The target is a VOC domain-containing protein from Verrucomicrobiae. The starting design is a 72-residue minibinder of helices and strands, with no well-defined way of sitting on it. Every structure and outcome here comes from computer prediction, and none has been tested experimentally.

Target sequence: MQEFNHVGIPTTFEREGETYLEDAKLYITDFANHPYKIEWLRFEEDSPMPEILKTTAHVAYMVDDLEKAMEGKQTLLEPFEPMEGLRVAFILDDGAPVEFMQEI

Starting binder: REEFYESLIEYLFKKFDISKLVMSESGDRVSFLFVVKDKKGDPVAGFVSEKAGNEEKIREKLEEILERVAER

The predicted pose of the binder on its target:
């Protein structure tokens, strides 16, 4: 099962209500309260994340089983935990980044 | 600190088909983004983050992902 969660859009502009993800050197905004479910992503210059995520918007889906959602897909970023209780991975769908998210 | 990471990075490049590896530090944590080719030759990125002093855990996490991708 896949349920649409948010659209992530890279930006260089600081916004109110950002949360810092130290490991990714990335600031994110709260998409849950956004009327269009936009998550703004502001990467620090030396962020270790894949370049395509710094330049291209991605769609994100909640899934029940991360490995199953990734099955047969081209992996962009292997599963990792950006925060406690959440596993995340990215695939490329015909070159477009797609995020899968699993609560744990 | 630098000696451990240099030795680890050299070892991983020798054992796995890694095309890119970036090490980053923030606070008391170290993170690694790496790109390794799977069996089809497709590039796959992996990300590991851990507390800087936990060298054994860092190696274990990196190898786990790299071995998994190499076998797929």
């Amino acid at each position: 099962m896949q349920e649409f969660n948010h659209v992530g859009i890279p930006t260089t502009f600081e916004r109110e209500g950002e949360t810092y993800l130290e490991d990714a050197k990335l600031y994110i905004t709260d998409f849950a309260n956004h009327p269009y479910k936009i998550e703004w992503l502001r990467f620090e210059e030396d962020s270790p994340m894949p370049e395509i995520l710094k330049t291209t918007a991605h769609v994100a889906y909640m899934v029940d089983d991360l490995e199953k959602a990734m099955e047969g897909k081209q992996t962009l970023l292997e599963p990792f935990e950006p925060m406690e209780g959440l596993r995340v991975a990215f695939i490329l769908d015909d070159g477009a980044p797609v995020e899968f998210m699993q609560e744990i | 600190r630098e000696e451990f990471y240099e030795s680890l990075i050299e070892y991983l490049f020798k054992k796995f088909d890694i095309s890119k590896l970036v090490m980053s530090e923030s606070g008391d944590r170290v993170s690694f983004l790496f790109v390794v080719k799977d069996k089809k030759g497709d590039p796959v990125a992996g990300f590991v983050s851990e507390k800087a002093g936990n060298e054994e855990k860092i190696r274990e996490k990196l190898e786990e992902i790299l071995e998994r991708v190499a076998e797929r």

Residues belong to the binder unless marked as the target's.

## Variant 1: the first strand

What do S24->A and E25->S, neighbours in the first strand, do to the starting design?

Prediction: The variant comes out ahead and becomes the running best. The binder now settles into place, with A24 against target P48 and S25 making a backbone hydrogen bond with target K25. A methyl group suits proline's nonpolar ring, though this pair alone cannot show which replacement matters more.

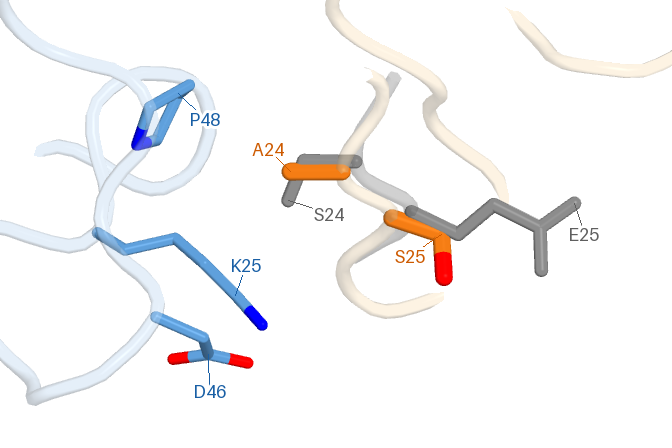
S24->A and E25->S beside target K25, D46 and P48, with old side chains gray, new ones orange and target residues blue. The close-ups each come from a single predicted structure, whose polar contacts are dashed; the text goes by what most predictions agree on, which may be fewer bonds.

## Variant 2: position 24

Does A24->V, a larger nonpolar side chain in the same strand, help?

Prediction: It falls behind the running best. Alanine rests on target P48, whereas with valine the binder has no dependable placement. The branched side chain may be awkward in this particular sequence background.

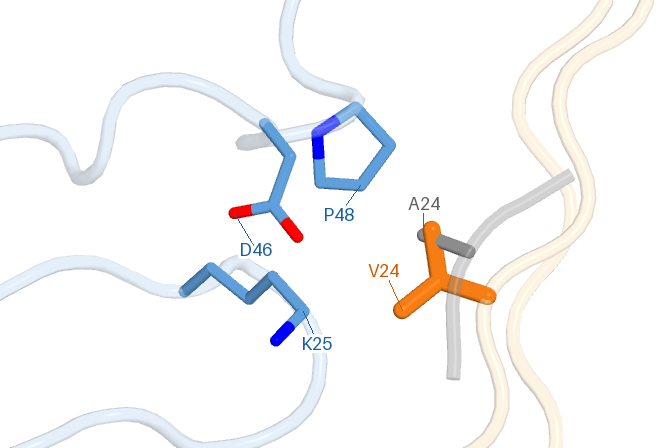
A24->V near target K25, D46 and P48.

## Variant 3: scattered sites

How do V22->T in the first strand, P43->G and S49->E in the third, and R68->S in the second helix fare together?

Prediction: They finish far behind, and the binder's placement becomes uncertain. In the running best, V22 touches target P48, P43 grazes target T75, S49 hydrogen-bonds to target D23, and R68 forms a salt bridge with target E78. A glutamate beside that aspartate could be repelled, but no replacement is isolated.

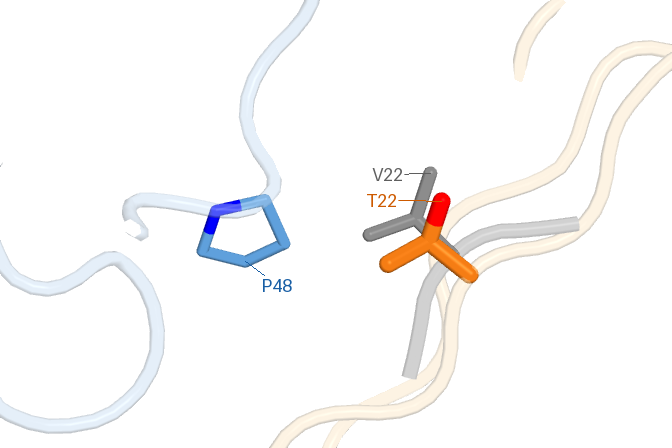
V22->T near target P48, with the variant overlaid on the earlier design's pose.

## Variant 4: position 25

What happens when S25->E restores the original first-strand residue?

Prediction: The reversal comes out behind. The backbone hydrogen bond with target K25 disappears along with any settled arrangement, so A24 is not enough without S25. Glutamate might seem a natural partner for lysine, but compact serine probably fits this spot better.

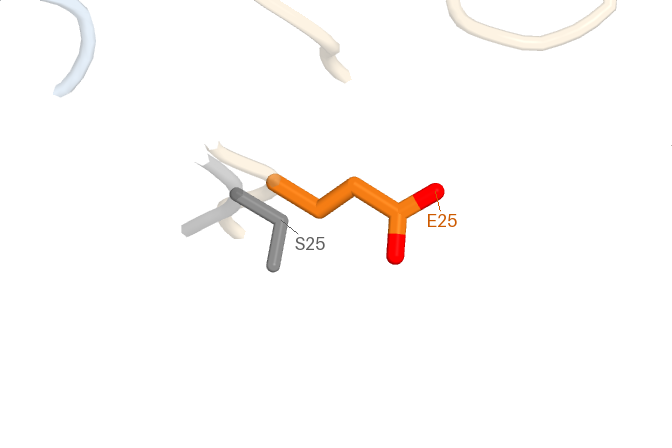
S25->E, with no target residue close enough to be drawn.

## Variant 5: the third strand

Is the third strand better with P43->Q and V44->M?

Prediction: No, this variant trails by a wide margin and has no clear position on the target. P43 only brushes target T75, while V44 lies against target T75 and E78. Valine's short, branched shape favors strands, and long, flexible methionine may fit less well, although glutamine could share the blame.

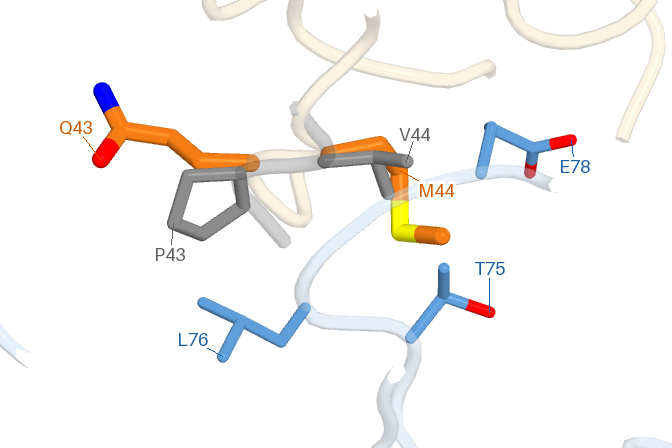
V44->M and P43->Q near target T75, L76 and E78, with the variant overlaid on the earlier design's pose.

## Variant 6: position 29

What follows from R29->N in the second strand?

Prediction: The design drops far behind. R29 lies along target D23 and forms a salt bridge with it. Asparagine has neither the reach nor the positive charge, which plausibly explains why the binder no longer docks consistently.

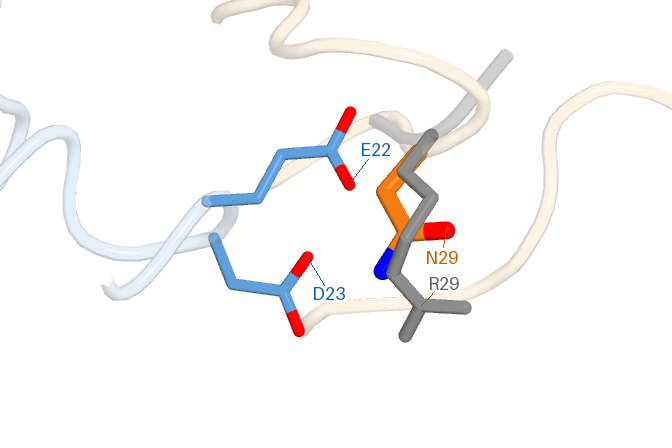
R29->N near target E22 and D23, with the variant overlaid on the earlier design's pose.

## Variant 7: position 22

How does the first strand take V22->S?

Prediction: Serine leaves the variant behind, with its placement in doubt. Valine offers target P48 a compact nonpolar surface, and a smaller, polar side chain is probably a poorer partner for that ring.

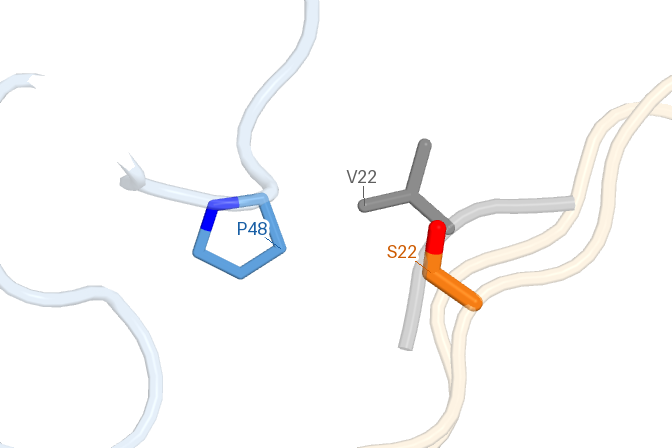
V22->S near target P48.

## Variant 8: position 68

Can R68->K exchange one positive residue for another in the second helix?

Prediction: Here the exchange comes out far behind. R68 forms a salt bridge with target E78, while the lysine variant finds no reliable position. Arginine's broader charged tip can engage both oxygens of a carboxylate, which may matter in the design as it stands.

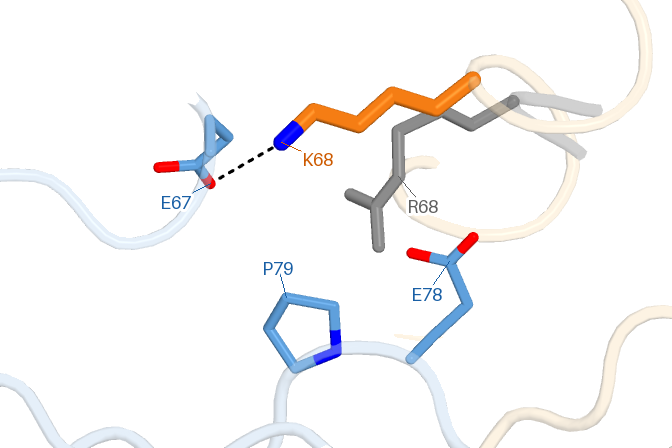
R68->K near target E67, E78 and P79.

## Variant 9: position 49

What does removing a hydroxyl from the third strand, with S49->A, do?

Prediction: The variant moves far ahead and is the new running best. S49 both touches target D23 and hydrogen-bonds to it, and alanine keeps only the touch. The contacts do not explain the gain. Perhaps a hydroxyl costs more to bury here than its hydrogen bond repays.

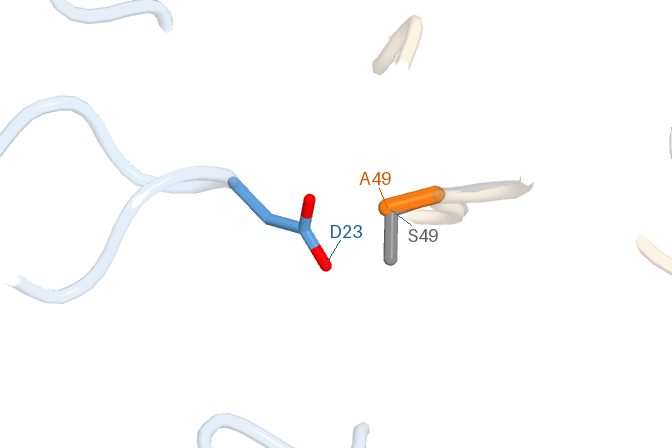
S49->A beside target D23.

## Variant 10: strands and a loop

Where do R29->M and L33->F in the second strand, F47->R in the third, and R72->H at the chain's end leave the design?

Prediction: Far behind, and without a settled pose. The replacements remove the arginines that pair with target D23 and E78, and enlarge L33, which sits on target P48 and P50. They also put a charge in place of F47, whose ring touches target D23, P48, M49 and F80. That largely nonpolar patch seems ill suited to arginine, but any of these changes could contribute.

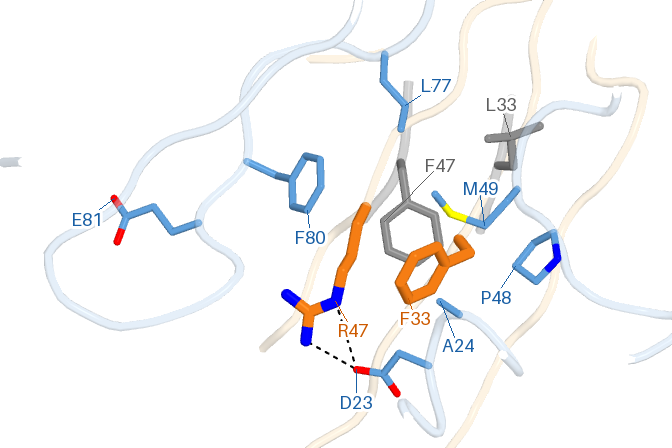
F47->R and L33->F near target D23, P48, M49, L77 and F80.

## Variant 11: the second and third strands

What about S31->P in the second strand, with V44->L and A49->Y in the third?

Prediction: The combination lands well behind, and its docking is unresolved. S31 hydrogen-bonds to the backbone of target D23, whereas proline has no donor and tends to disrupt strands. Leucine may fit against target T75 and E78 less neatly than valine, and tyrosine may crowd target D23. These effects cannot be separated.

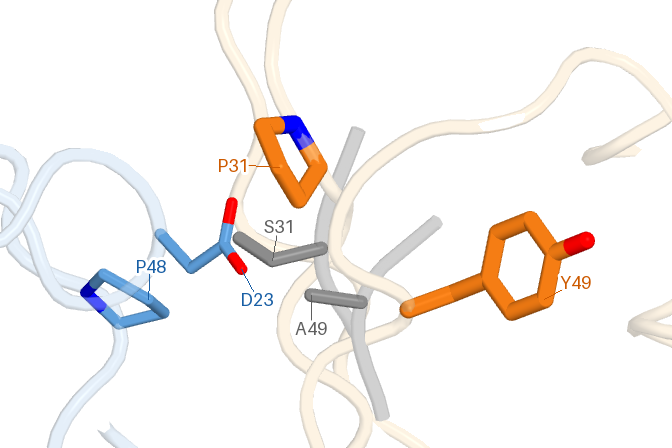
S31->P and A49->Y near target D23 and P48, with the variant overlaid on the earlier design's pose.

## Variant 12: across the chain

How do R1->H at the chain's start, A24->V and V44->T in the strands, and R68->K in the second helix combine?

Prediction: Together they come out ahead, and all are carried forward. T44 keeps valine's branched shape and its contacts with target T75 and E78, adding a hydrogen bond to the latter. V24 touches target K25 as well as target P48, although V22 and F47 lose touch with that proline. K68 gives up the salt bridge to target E78, and position 1 has no lasting contact before or after.

A24->V and R68->K each fell behind alone, so their effects appear to depend on context, perhaps on A49 or T44.

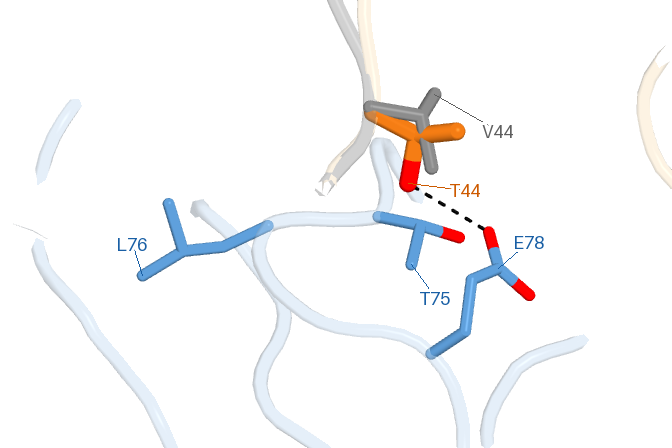
V44->T near target T75, L76 and E78.

## Variant 13: positions 36, 42 and 43

What comes of V36->W in the second strand, with D42->N and P43->D in the third?

Prediction: This variant edges out no single rival replacement in isolation, but as a whole comes out ahead and becomes the running best. Positions 36 and 42, previously without lasting contacts, now reach the target: the broad ring of W36 lies against target E78, and neutral N42 meets target Q74. D43, like proline, only skims target T75. Elsewhere V22 and F47 regain target P48 and S31 settles against target D23, while T44 loses its hydrogen bond to target E78. The wider interface plausibly explains the gain.

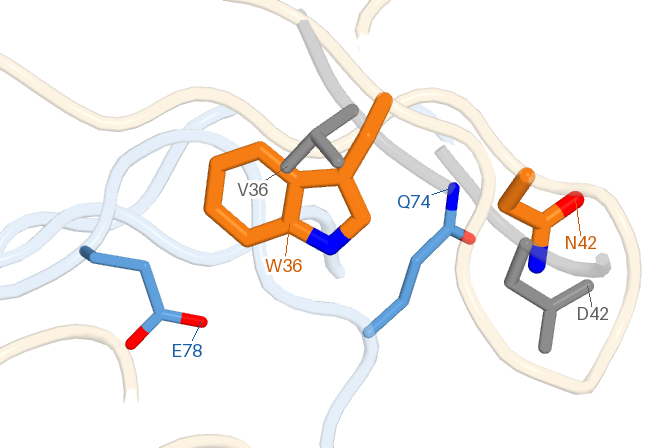
V36->W and D42->N near target Q74 and E78.

## Variant 14: positions 25 and 29

Do S25->T and R29->S, in the first and second strands, improve matters?

Prediction: They put the design far behind. T25 loses the backbone hydrogen bond with target K25 and scarcely reaches it. S29 hydrogen-bonds to target D23 but cannot supply a salt bridge. Between them, S26 gains contact with target K25, and G27 makes a backbone hydrogen bond with target E22 as S26 loses its own bond there. S31 and T44 also lose contacts, so the rearrangement apparently fails to compensate.

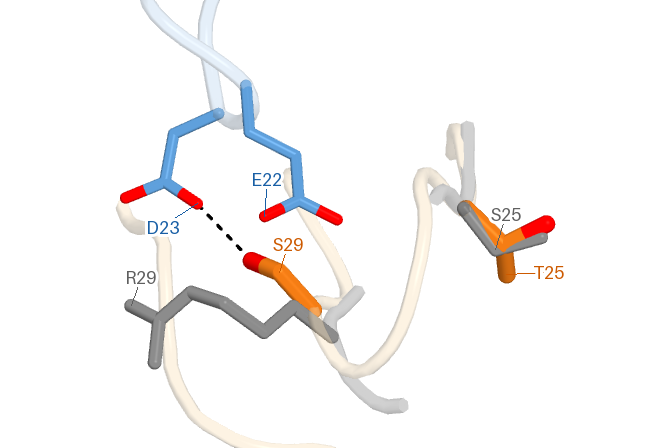
R29->S and S25->T near target E22 and D23.

## Variant 15: position 65

How does the second helix respond to I65->N?

Prediction: The variant ends up a long way behind. I65 rests against target E78, whereas asparagine only grazes target P79. Contacts of S31 with target D23 and of K68 with target E67 also vanish. Isoleucine probably suits the nonpolar stem of the glutamate and may help seat the helix.

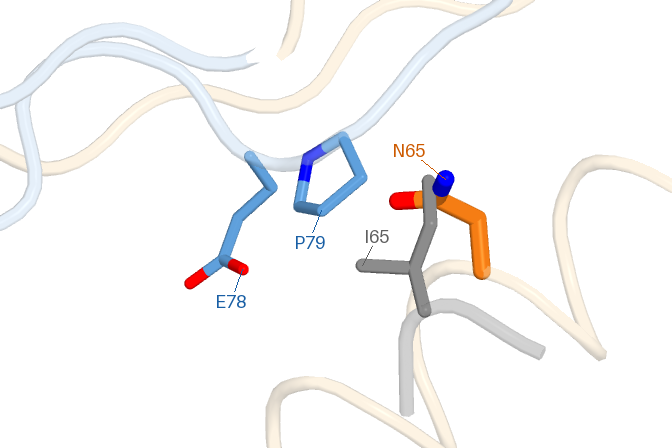
I65->N near target E78 and P79.

## Variant 16: positions 24, 43, 47 and 72

What is the effect of V24->Q, D43->E and F47->W in the strands, with R72->M at the chain's end?

Prediction: The set comes out far behind. Q24 keeps target P48 and hydrogen-bonds to the backbone of target D46, but loses target K25. W47 retains target D23, M49 and F80 yet loses target P48, as does V22. Uncharged M72 cannot form the salt bridge with target E78, and E43 stays marginal beside target T75. S31 also lets go of target D23. One new hydrogen bond seems too little to offset these losses.

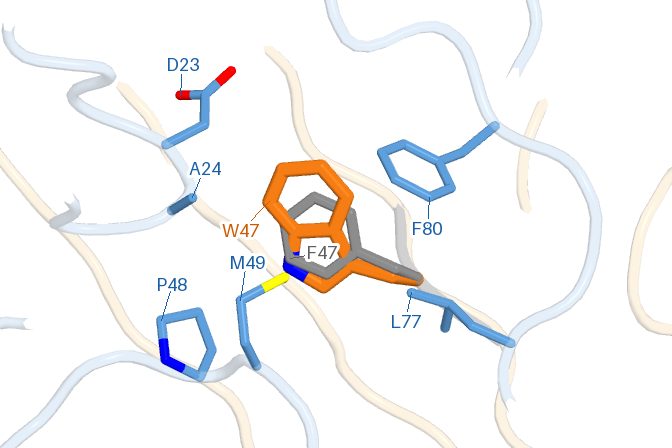
F47->W near target D23, P48, M49, L77 and F80.

## Variant 17: along the sheet

How does the design fare with V22->Y and S25->D in the first strand, L33->S in the second, and A45->Y in the third?

Prediction: It falls far behind the running best. Y22 and D25 lose their hold on target P48 and K25, respectively. S33 still touches target P48 and hydrogen-bonds to its backbone, but no longer reaches target P50. Y45 keeps alanine's backbone pairing with target L76 and E78 while adding contact with target P50, L76 and L77. Meanwhile V24 leaves target P48 and S31 leaves target D23, suggesting that local gains come with a poorer overall fit.

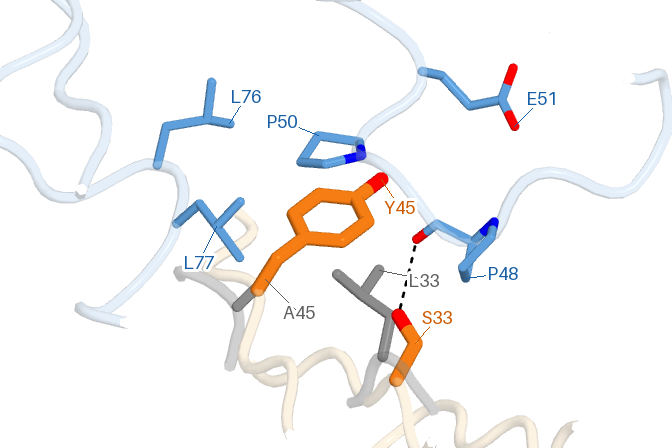
A45->Y and L33->S near target P48, P50, E51, L76 and L77.

## Variant 18: positions 13, 35 and 50

What do F13->K in the first helix, V35->K in the second strand and E50->G in the third do?

Prediction: The variant comes out behind. None of these positions has a lasting target contact before or after, yet T44 no longer packs against target T75 and E78. The effect is probably indirect: swapping nonpolar residues for lysine and adding a flexible glycine could loosen the binder's fold.

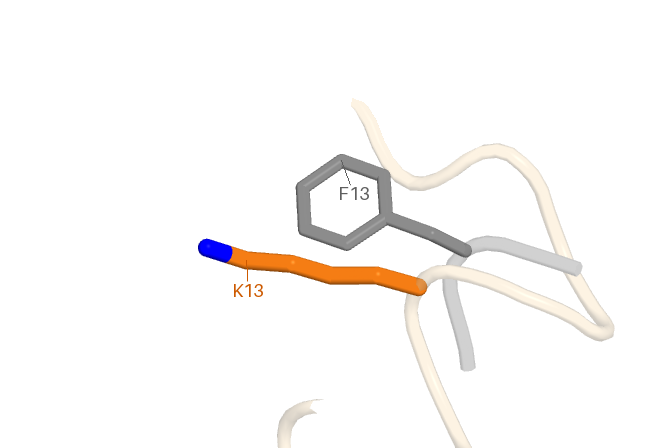
F13->K, with no target residue close enough to be drawn.

## What this target wants

The overall best is variant 13, which is far ahead of the start and has a confidently predicted interface. It carries R1->H, S24->V, E25->S, V36->W, D42->N, P43->D, V44->T, S49->A and R68->K.

Final binder: HEEFYESLIEYLFKKFDISKLVMVSSGDRVSFLFVWKDKKGNDTAGFVAEKAGNEEKIREKLEEILEKVAER

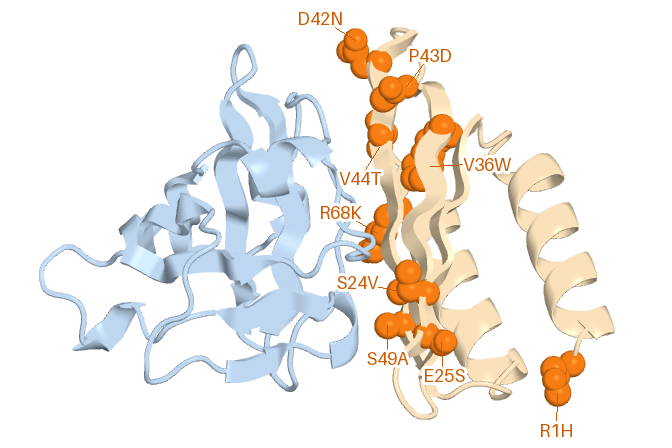
The final complex, with the target pale blue, the binder pale orange and side chains that differ from the start as orange spheres.

The predictions favor nonpolar cover for target P48, M49, P50 and F80, supplied by V22, V24, L33 and F47. Around target E22, D23 and K25, they favor positively charged R29, hydrogen-bonding serines at 25, 26 and 31, and a small nonpolar A49.

On the other side, A45 pairs through its backbone with target L76 and E78, flanked by short, branched T44 on target T75 and by N42 on target Q74. Target E78 is best served, in these models, by packing from W36, I65 and V69 together with a salt bridge from R72.

The predictions disfavor losing the charge at 29, small polar residues at 22 or 65, and glutamate at 25. Longer side chains at 44 or 49, and replacements of L33 or F47, also accompany setbacks, though only in combinations. Positions 24 and 68 need judging in context, and residues away from the target are best changed cautiously.